A nanobody against a Swt1-like HEPN domain

A helical surface that mixes charged side chains with aliphatic and aromatic ones poses an awkward problem: a binder must cover the greasy parts without stranding the charges away from water. Here that surface belongs to a Swt1-like HEPN domain-containing protein from Bacillaceae, and the binder is a 118-residue nanobody. All structures and binding changes are computed, and none is measured at the bench.

Target: MNTPIMKEAYSMLYEMENHLRLIVKTNMEKKYGYRWVSILYERRDEQTSYFHELVAFFGKYPHILTHFKPEQLTLLRQLTPIRNKIAHSHLITETEYELLEKCYKIVIKQPITKRRKLIKV

Starting nanobody: EVQLVESGGGLVQPGGSLTLSCAASGFTFSIDIMAWYRQAPGKKRELVAGVYSDGGAAYMDSVKGRFTISRDNAKNSVYLQMNSLRAEDTAVYYCAANTFRNILKLYWGQGTLVTVSS

Computed backbone of the complex, before any changes:
Amino acid sequence: MNTPIMKEAYSMLYEMENHLRLIVKTNMEKKYGYRWVSILYERRDEQTSYFHELVAFFGKYPHILTHFKPEQLTLLRQLTPIRNKIAHSHLITETEYELLEKCYKIVIKQPITKRRKLIKV
Amino acid sequence: EVQLVESGGGLVQPGGSLTLSCAASGFTFSIDIMAWYRQAPGKKRELVAGVYSDGGAAYMDSVKGRFTISRDNAKNSVYLQMNSLRAEDTAVYYCAANTFRNILKLYWGQGTLVTVSS
Repeated sequence: MNTPIMKEAYSMLYEMENHLRLIVKTNMEKKYGYRWVSILYERRDEQTSYFHELVAFFGKYPHILTHFKPEQLTLLRQLTPIRNKIAHSHLITETEYELLEKCYKIVIKQPITKRRKLIKV
Repeated sequence: EVQLVESGGGLVQPGGSLTLSCAASGFTFSIDIMAWYRQAPGKKRELVAGVYSDGGAAYMDSVKGRFTISRDNAKNSVYLQMNSLRAEDTAVYYCAANTFRNILKLYWGQGTLVTVSS
């Protein structure tokens, strides 16, 4: 296992997942307010990774989550097996690393608009 | 180890009141939402009430005006004051929480039974 490559891959995945989470949280809370909590539990497949679920939200709520073109979402979906390899401490290939890096650059450049106030009630 | 421990369930007559409590422990990251869900036999688990760390709350329509959710951030605890209880409120009540780190991961307690019966 190449430790420097694995550290960089893990770092990119971690930052990308955090960025996606903030985009989803911020935009869903803006649309639904505190009722966003009612959407958190849906018929979720507990066998599906949280990364895959995050990306799926962009397909499920395309009018709220407008950050990616369809081709970019397709690339993000291809990361699921790479993310799983990293999570199980398996080696990734140079081609897989290049896909991860491409997706990372796409995700990180998306703005995260922080709400100044939440609308109560 | 992450734990959510519910208490306060029991048998109560229609029109009665109960207070449910849930204490969270073992969380490494800040808790974003704490919530109460319930599940009656043969039905899907449903949100009853949820509260954010800033005190903002949401309720299912059938409990508005009867139930009040509150939260003590210092104790990582959430409470559900249930008034004017009805037979339809009979269910196992579950405490749930997520963190700012994993917004889609809900941690669950074991549940506490509330029975509203004559």

Numbering runs sequentially along each chain and follows no antibody scheme. Each candidate is made from the parent, the best design so far, and compared with it.

1. L104V shortens the binder's CDR3 leucine, which rests against target Glu53, Leu54 and Phe57. With it installed, the nanobody is predicted to be a far inferior binder. No reliable complex emerges; valine may lack the reach to cover this patch.

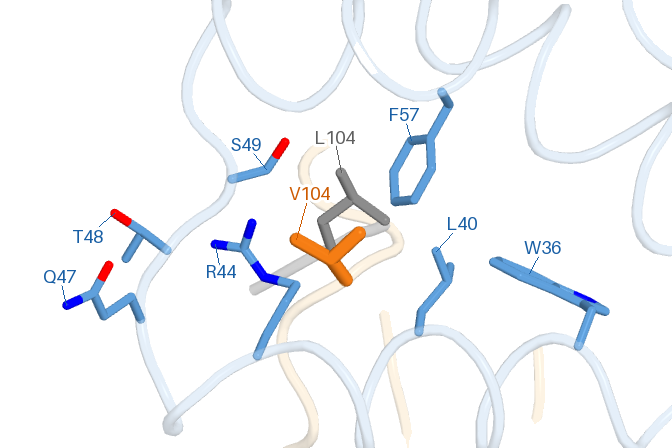
L104V, with the old side chain gray, the new one orange, and target residues, including Trp36, Leu40 and Phe57, blue. The close-ups each come from a single predicted structure, whose polar contacts are dashed; the text goes by what most predictions agree on, which may be fewer bonds.

2. I103P replaces the neighboring isoleucine, which lies against target Arg21, Lys25 and Trp36. Calculations indicate that it strongly disfavors complex formation. The binder's placement becomes uncertain, perhaps because proline both constrains the loop and offers less nonpolar surface.

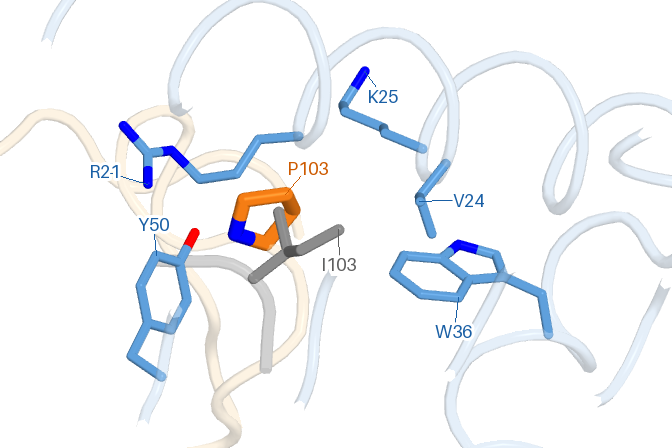
I103P, with target Arg21, Lys25 and Trp36.

3. Y52N/L104V pairs the valine with a CDR2 edit, where Tyr52 meets target Glu29 and Tyr34. The predicted effect on binding, judged against the parent, is a reduction. The loss is milder than with L104V alone, but there is no trustworthy pose to explain why.

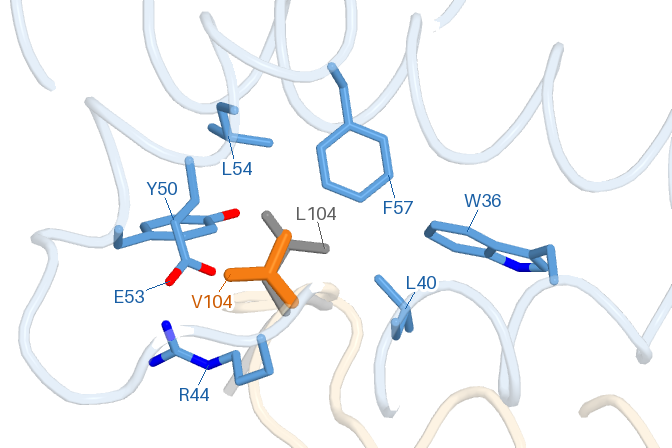
L104V in candidate 3, with target Glu53, Leu54 and Phe57.

4. D54I makes a CDR2 aspartate hydrophobic where it grazes target Leu118 and Lys120. Modelled binding is reduced, tentatively. The candidate has no dependable docking, and such marginal original contacts do not explain the loss.

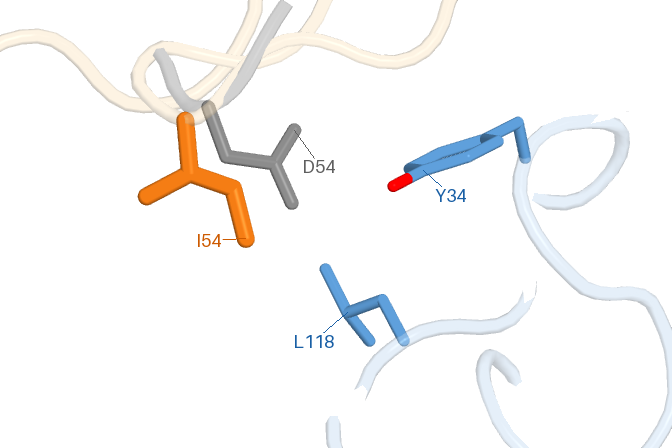
D54I laid onto the parent's pose, with target Tyr34 and Leu118.

5. N102E adds a negative charge in CDR3, where Asn102 has no persistent target contact. With it installed, the nanobody is expected to be a far superior binder, and it becomes the parent. Glu102 only brushes target Ser49, while the backbone of binder Tyr59 gains a hydrogen bond to target Tyr34. The acid might offset the positive charges of binder Arg101 and target Arg21, or settle the loop, but its direct contact hardly explains so large a gain.

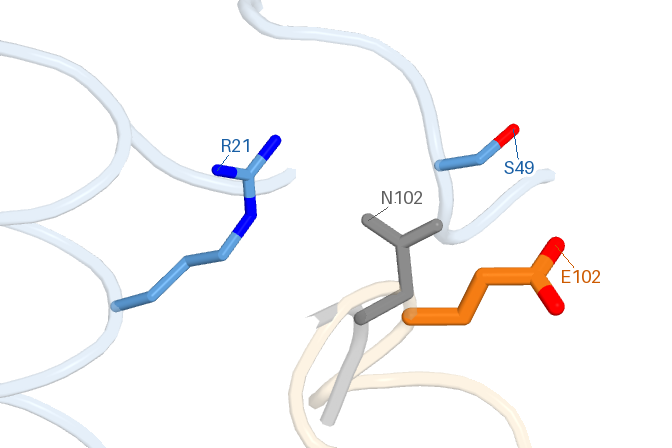
N102E, with target Arg21 and Ser49.

6. F100G/I103F moves an aromatic ring along CDR3. In the parent, Phe100 covers target Arg21, Leu22 and Lys25, and Ile103 meets target Arg21, Lys25 and Trp36. Calculations indicate that the pair strongly disfavors association. No convincing pose remains; a gap at 100 or crowding at 103 could be responsible.

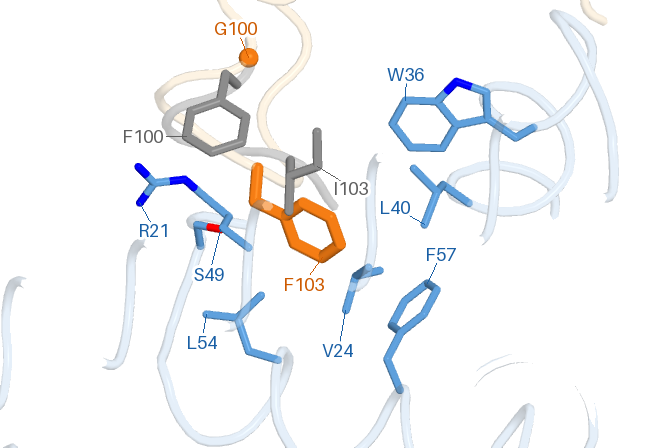
F100G/I103F, with target Arg21, Val24 and Trp36.

7. Y52N/F100Y changes binder Tyr52, which touches target Glu29 and Tyr34 and hydrogen-bonds to the latter's backbone, and binder Phe100, over target Arg21, Leu22 and Lys25. The computed effect on binding is a large reduction. Asn52 still touches and hydrogen-bonds to target Tyr34 but loses Glu29, while Tyr100 keeps target Leu22 and Lys25 but loses Arg21. The binder's Tyr59 hydrogen bond also goes. Thinner packing at either position is a plausible cause.

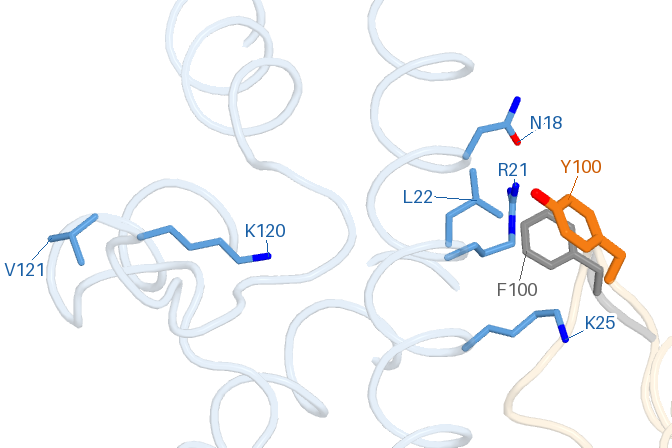
F100Y, with target Asn18, Arg21, Leu22 and Lys25.

8. S53E/L104Y alters a CDR2 serine with no lasting contact and the CDR3 leucine now against target Leu40, Leu54 and Phe57. Predicted binding is sharply reduced, with no reliable arrangement of the chains. Tyrosine may fit the leucine's niche poorly, though the added charge could also contribute.

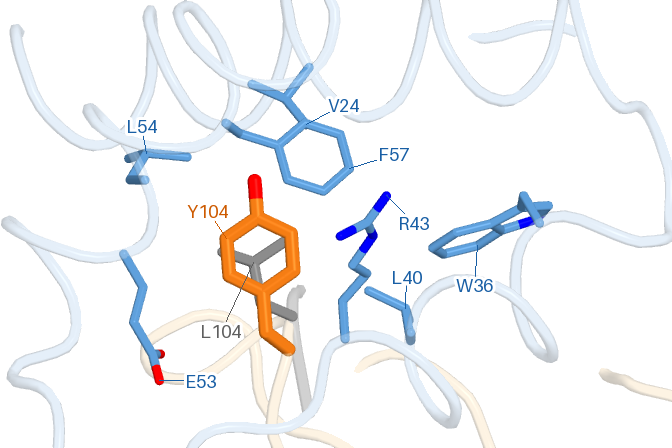
L104Y, with target Leu40, Leu54 and Phe57.

9. I33R/I103P replaces the CDR1 isoleucine touching target Val37 and the CDR3 isoleucine against target Arg21, Lys25 and Trp36. With both installed, the nanobody is predicted to bind far less well. Its position is unresolved. Proline alone is costly in candidate 2, so arginine's share is unknown.

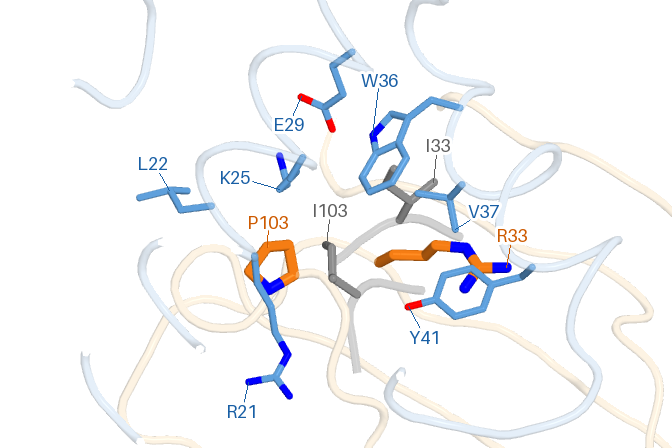
I33R/I103P, with target Arg21, Lys25, Trp36 and Val37.

10. D32N/Y52M neutralizes a CDR1 aspartate that forms a salt bridge with target Lys25 but sits near Glu29, and replaces the CDR2 tyrosine against target Glu29 and Tyr34. Calculations indicate that the pair favors complex formation, and both edits join N102E in the parent. Asn32 makes no stable contact, while Met52 lies along target Glu29, Gly33 and Tyr34. The hydrogen bonds from binder positions 52 and 59 disappear, but the binder's Ile31 backbone now bonds to target Lys25, and its Asn98 to target Trp36. Relieved repulsion, methionine's flexibility or both may let the loops seat better.

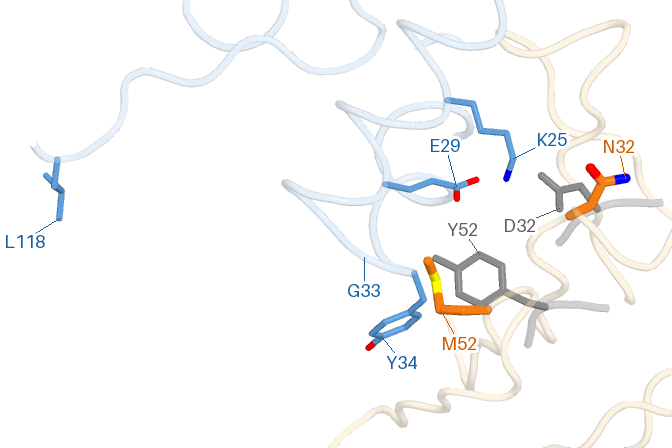
D32N/Y52M, with target Lys25, Glu29, Gly33 and Tyr34.

11. F100K replaces the CDR3 ring that now spans target Asn18, Arg21, Leu22 and Lys25. The predicted effect, against the new parent, is a large reduction in binding. Lys100 scarcely reaches target Arg21, and the hydrogen bonds from binder Ile31 and Asn98 vanish, although others form. Lysine probably sacrifices broad packing while bringing positive charge to an already basic patch.

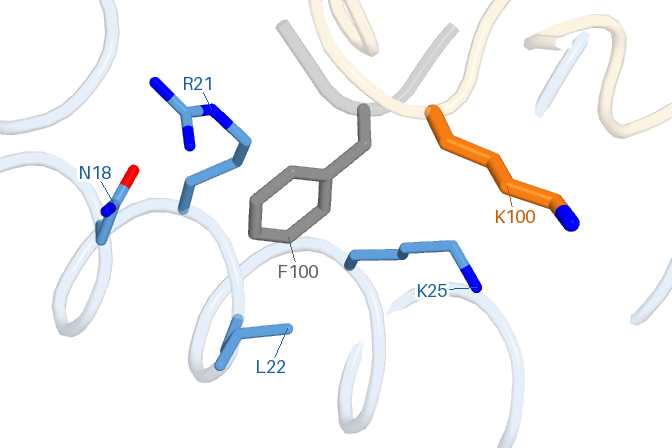
F100K, with target Asn18, Arg21, Leu22 and Lys25.

12. A35F enlarges a CDR1 alanine that just reaches target Val37. Modelled binding is greatly reduced. Phe35 does press against that valine, but binder Ile33 loses target Trp36 and Val37, and binder Ile31 loses its hydrogen bond. The ring seems to wedge its neighbors away.

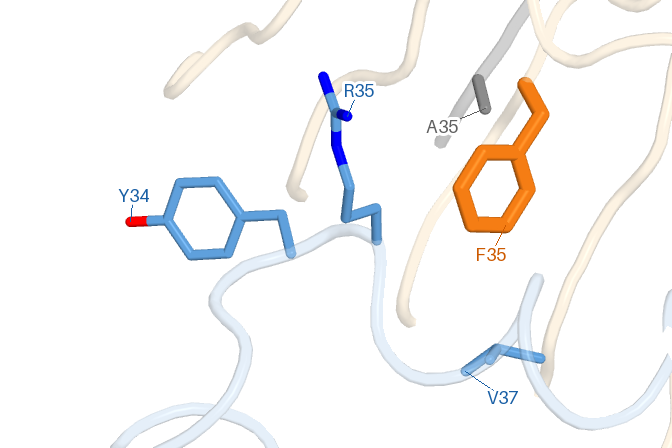
A35F, with target Tyr34, Arg35 and Val37.

13. F100H/L104V changes the binder's phenylalanine beside target Arg21 and Leu22, and its leucine against target Trp36, Glu53, Leu54 and Phe57. With these installed, the nanobody is expected to be a much poorer binder. No clear pose results, as with L104V alone, so histidine cannot be judged separately.

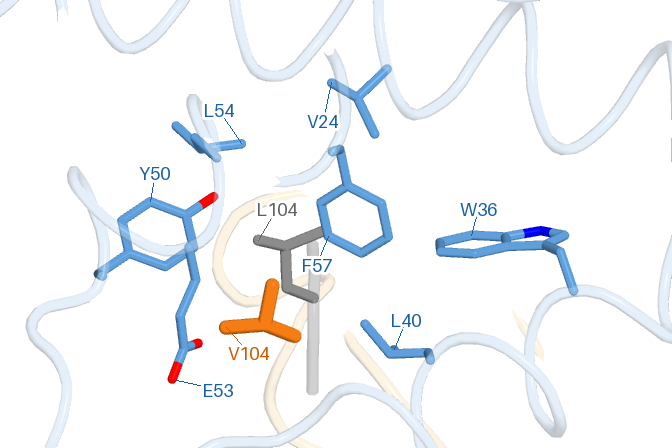
L104V in candidate 13, with target Trp36, Glu53, Leu54 and Phe57.

14. I33P/L106T replaces binder Ile33, against target Glu29, Tyr34, Trp36 and Val37, and CDR3's Leu106, against target Val37, Leu40 and Tyr41. Calculations indicate that this strongly disfavors the complex. The docking is uncertain, but either edit could remove nonpolar cover around target Val37.

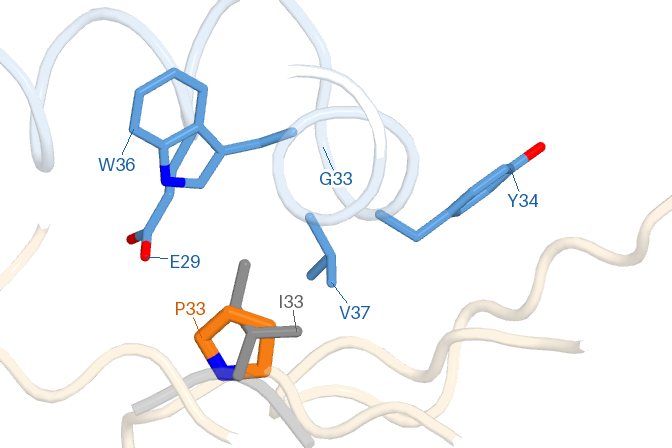
I33P, with target Glu29, Tyr34, Trp36 and Val37.

15. E102G removes the CDR3 side chain that now leans on target Tyr50. The computed effect on binding is a large reduction, with no credible pose. Lost packing, lost charge and a looser backbone are all possible causes; glutamate is favored over both asparagine and glycine here.

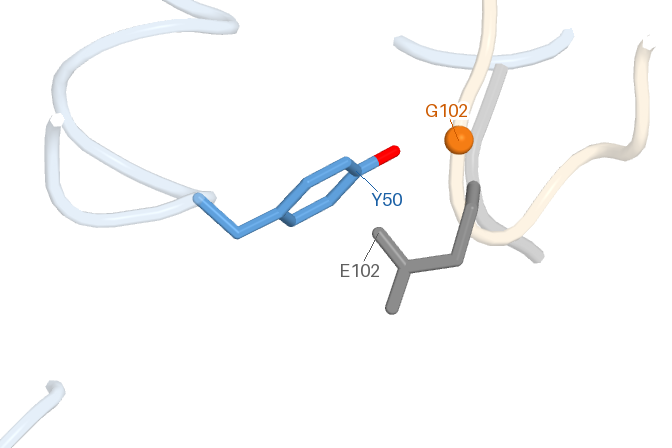
E102G laid onto the parent's pose, with target Tyr50.

16. R101I/L106M changes binder Arg101, whose backbone hydrogen-bonds to target Arg21 and Tyr50, and binder Leu106, against target Val37, Leu40 and Tyr41. Predicted binding is much reduced, and the complex is poorly defined. A branched residue at 101 might shift that backbone, or methionine might fit less snugly at 106.

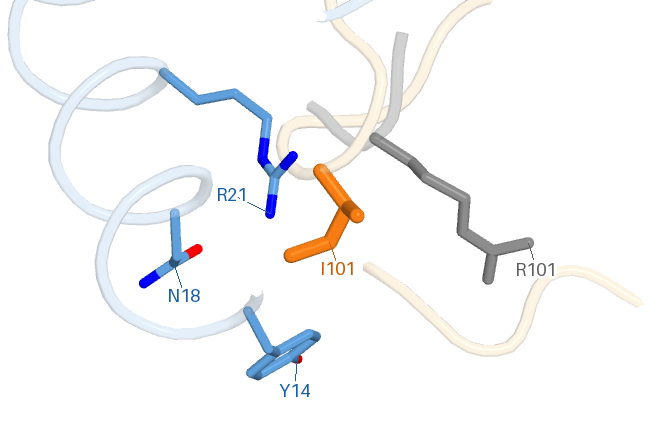
R101I, with target Tyr14, Asn18 and Arg21.

17. N32E/F100K puts charges at binder Asn32, which has no regular partner, and Phe100, which covers target Asn18, Arg21, Leu22 and Lys25. With both installed, the nanobody is predicted to be a far weaker binder. It finds no settled placement. Lysine alone could account for the loss, though an acid near target Glu29 may add repulsion.

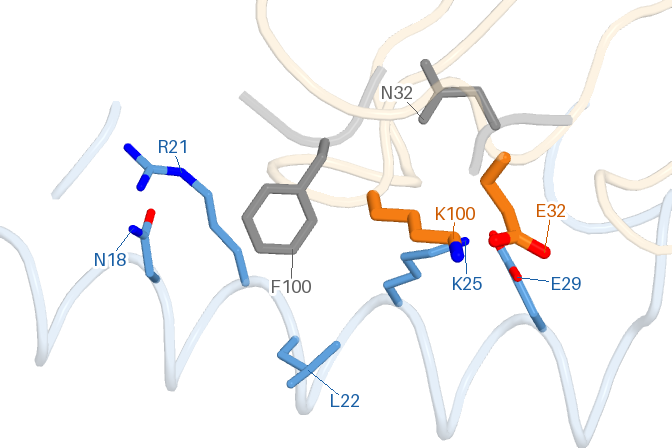
N32E/F100K laid onto the parent's pose, with target Arg21, Lys25 and Glu29.

18. I103W/L104D replaces binder Ile103, now against target Arg21, Val24 and Lys25, and binder Leu104, against target Trp36, Glu53, Leu54 and Phe57. Calculations indicate that the pair strongly disfavors binding. New contacts cannot be assigned reliably. Tryptophan may be too bulky, and aspartate would face a largely hydrophobic patch with a like charge at its edge.

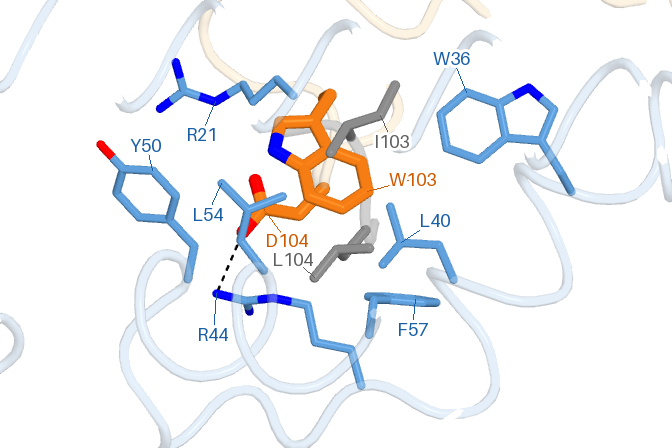
I103W/L104D, with target Arg21, Trp36, Leu54 and Phe57.

The best design is candidate 10, carrying D32N/Y52M/N102E. Its interface is modelled with confidence, and its predicted binding is far better than the starting nanobody's.

Final nanobody: EVQLVESGGGLVQPGGSLTLSCAASGFTFSINIMAWYRQAPGKKRELVAGVMSDGGAAYMDSVKGRFTISRDNAKNSVYLQMNSLRAEDTAVYYCAANTFREILKLYWGQGTLVTVSS

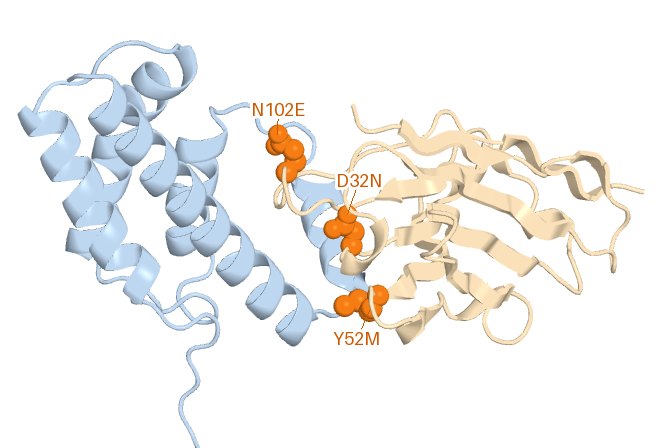
The whole final complex, with the target pale blue, the binder pale orange and the D32N/Y52M/N102E side chains as orange spheres.

For this target, the predictions favor a CDR3 with closely fitted hydrophobic side chains: phenylalanine at 100 across target Arg21, Leu22 and Lys25, isoleucine at 103 beside it, and leucine at 104 reaching target Leu54 and Phe57. They also favor glutamate at 102 and, as a pair, neutral asparagine at 32 with methionine at 52. Binder Ile33 and Leu106, never edited alone, cover the region around target Val37 and Tyr41, together with the unedited framework residues Tyr37, Arg45, Leu47 and Trp108.

Single edits to the binder argue against lysine at 100, glycine at 102, proline at 103, valine at 104, a bulky ring at 35 and isoleucine at 54. The predicted gains come from keeping the hydrophobic CDR3 anchors intact and adjusting charge and fit around them.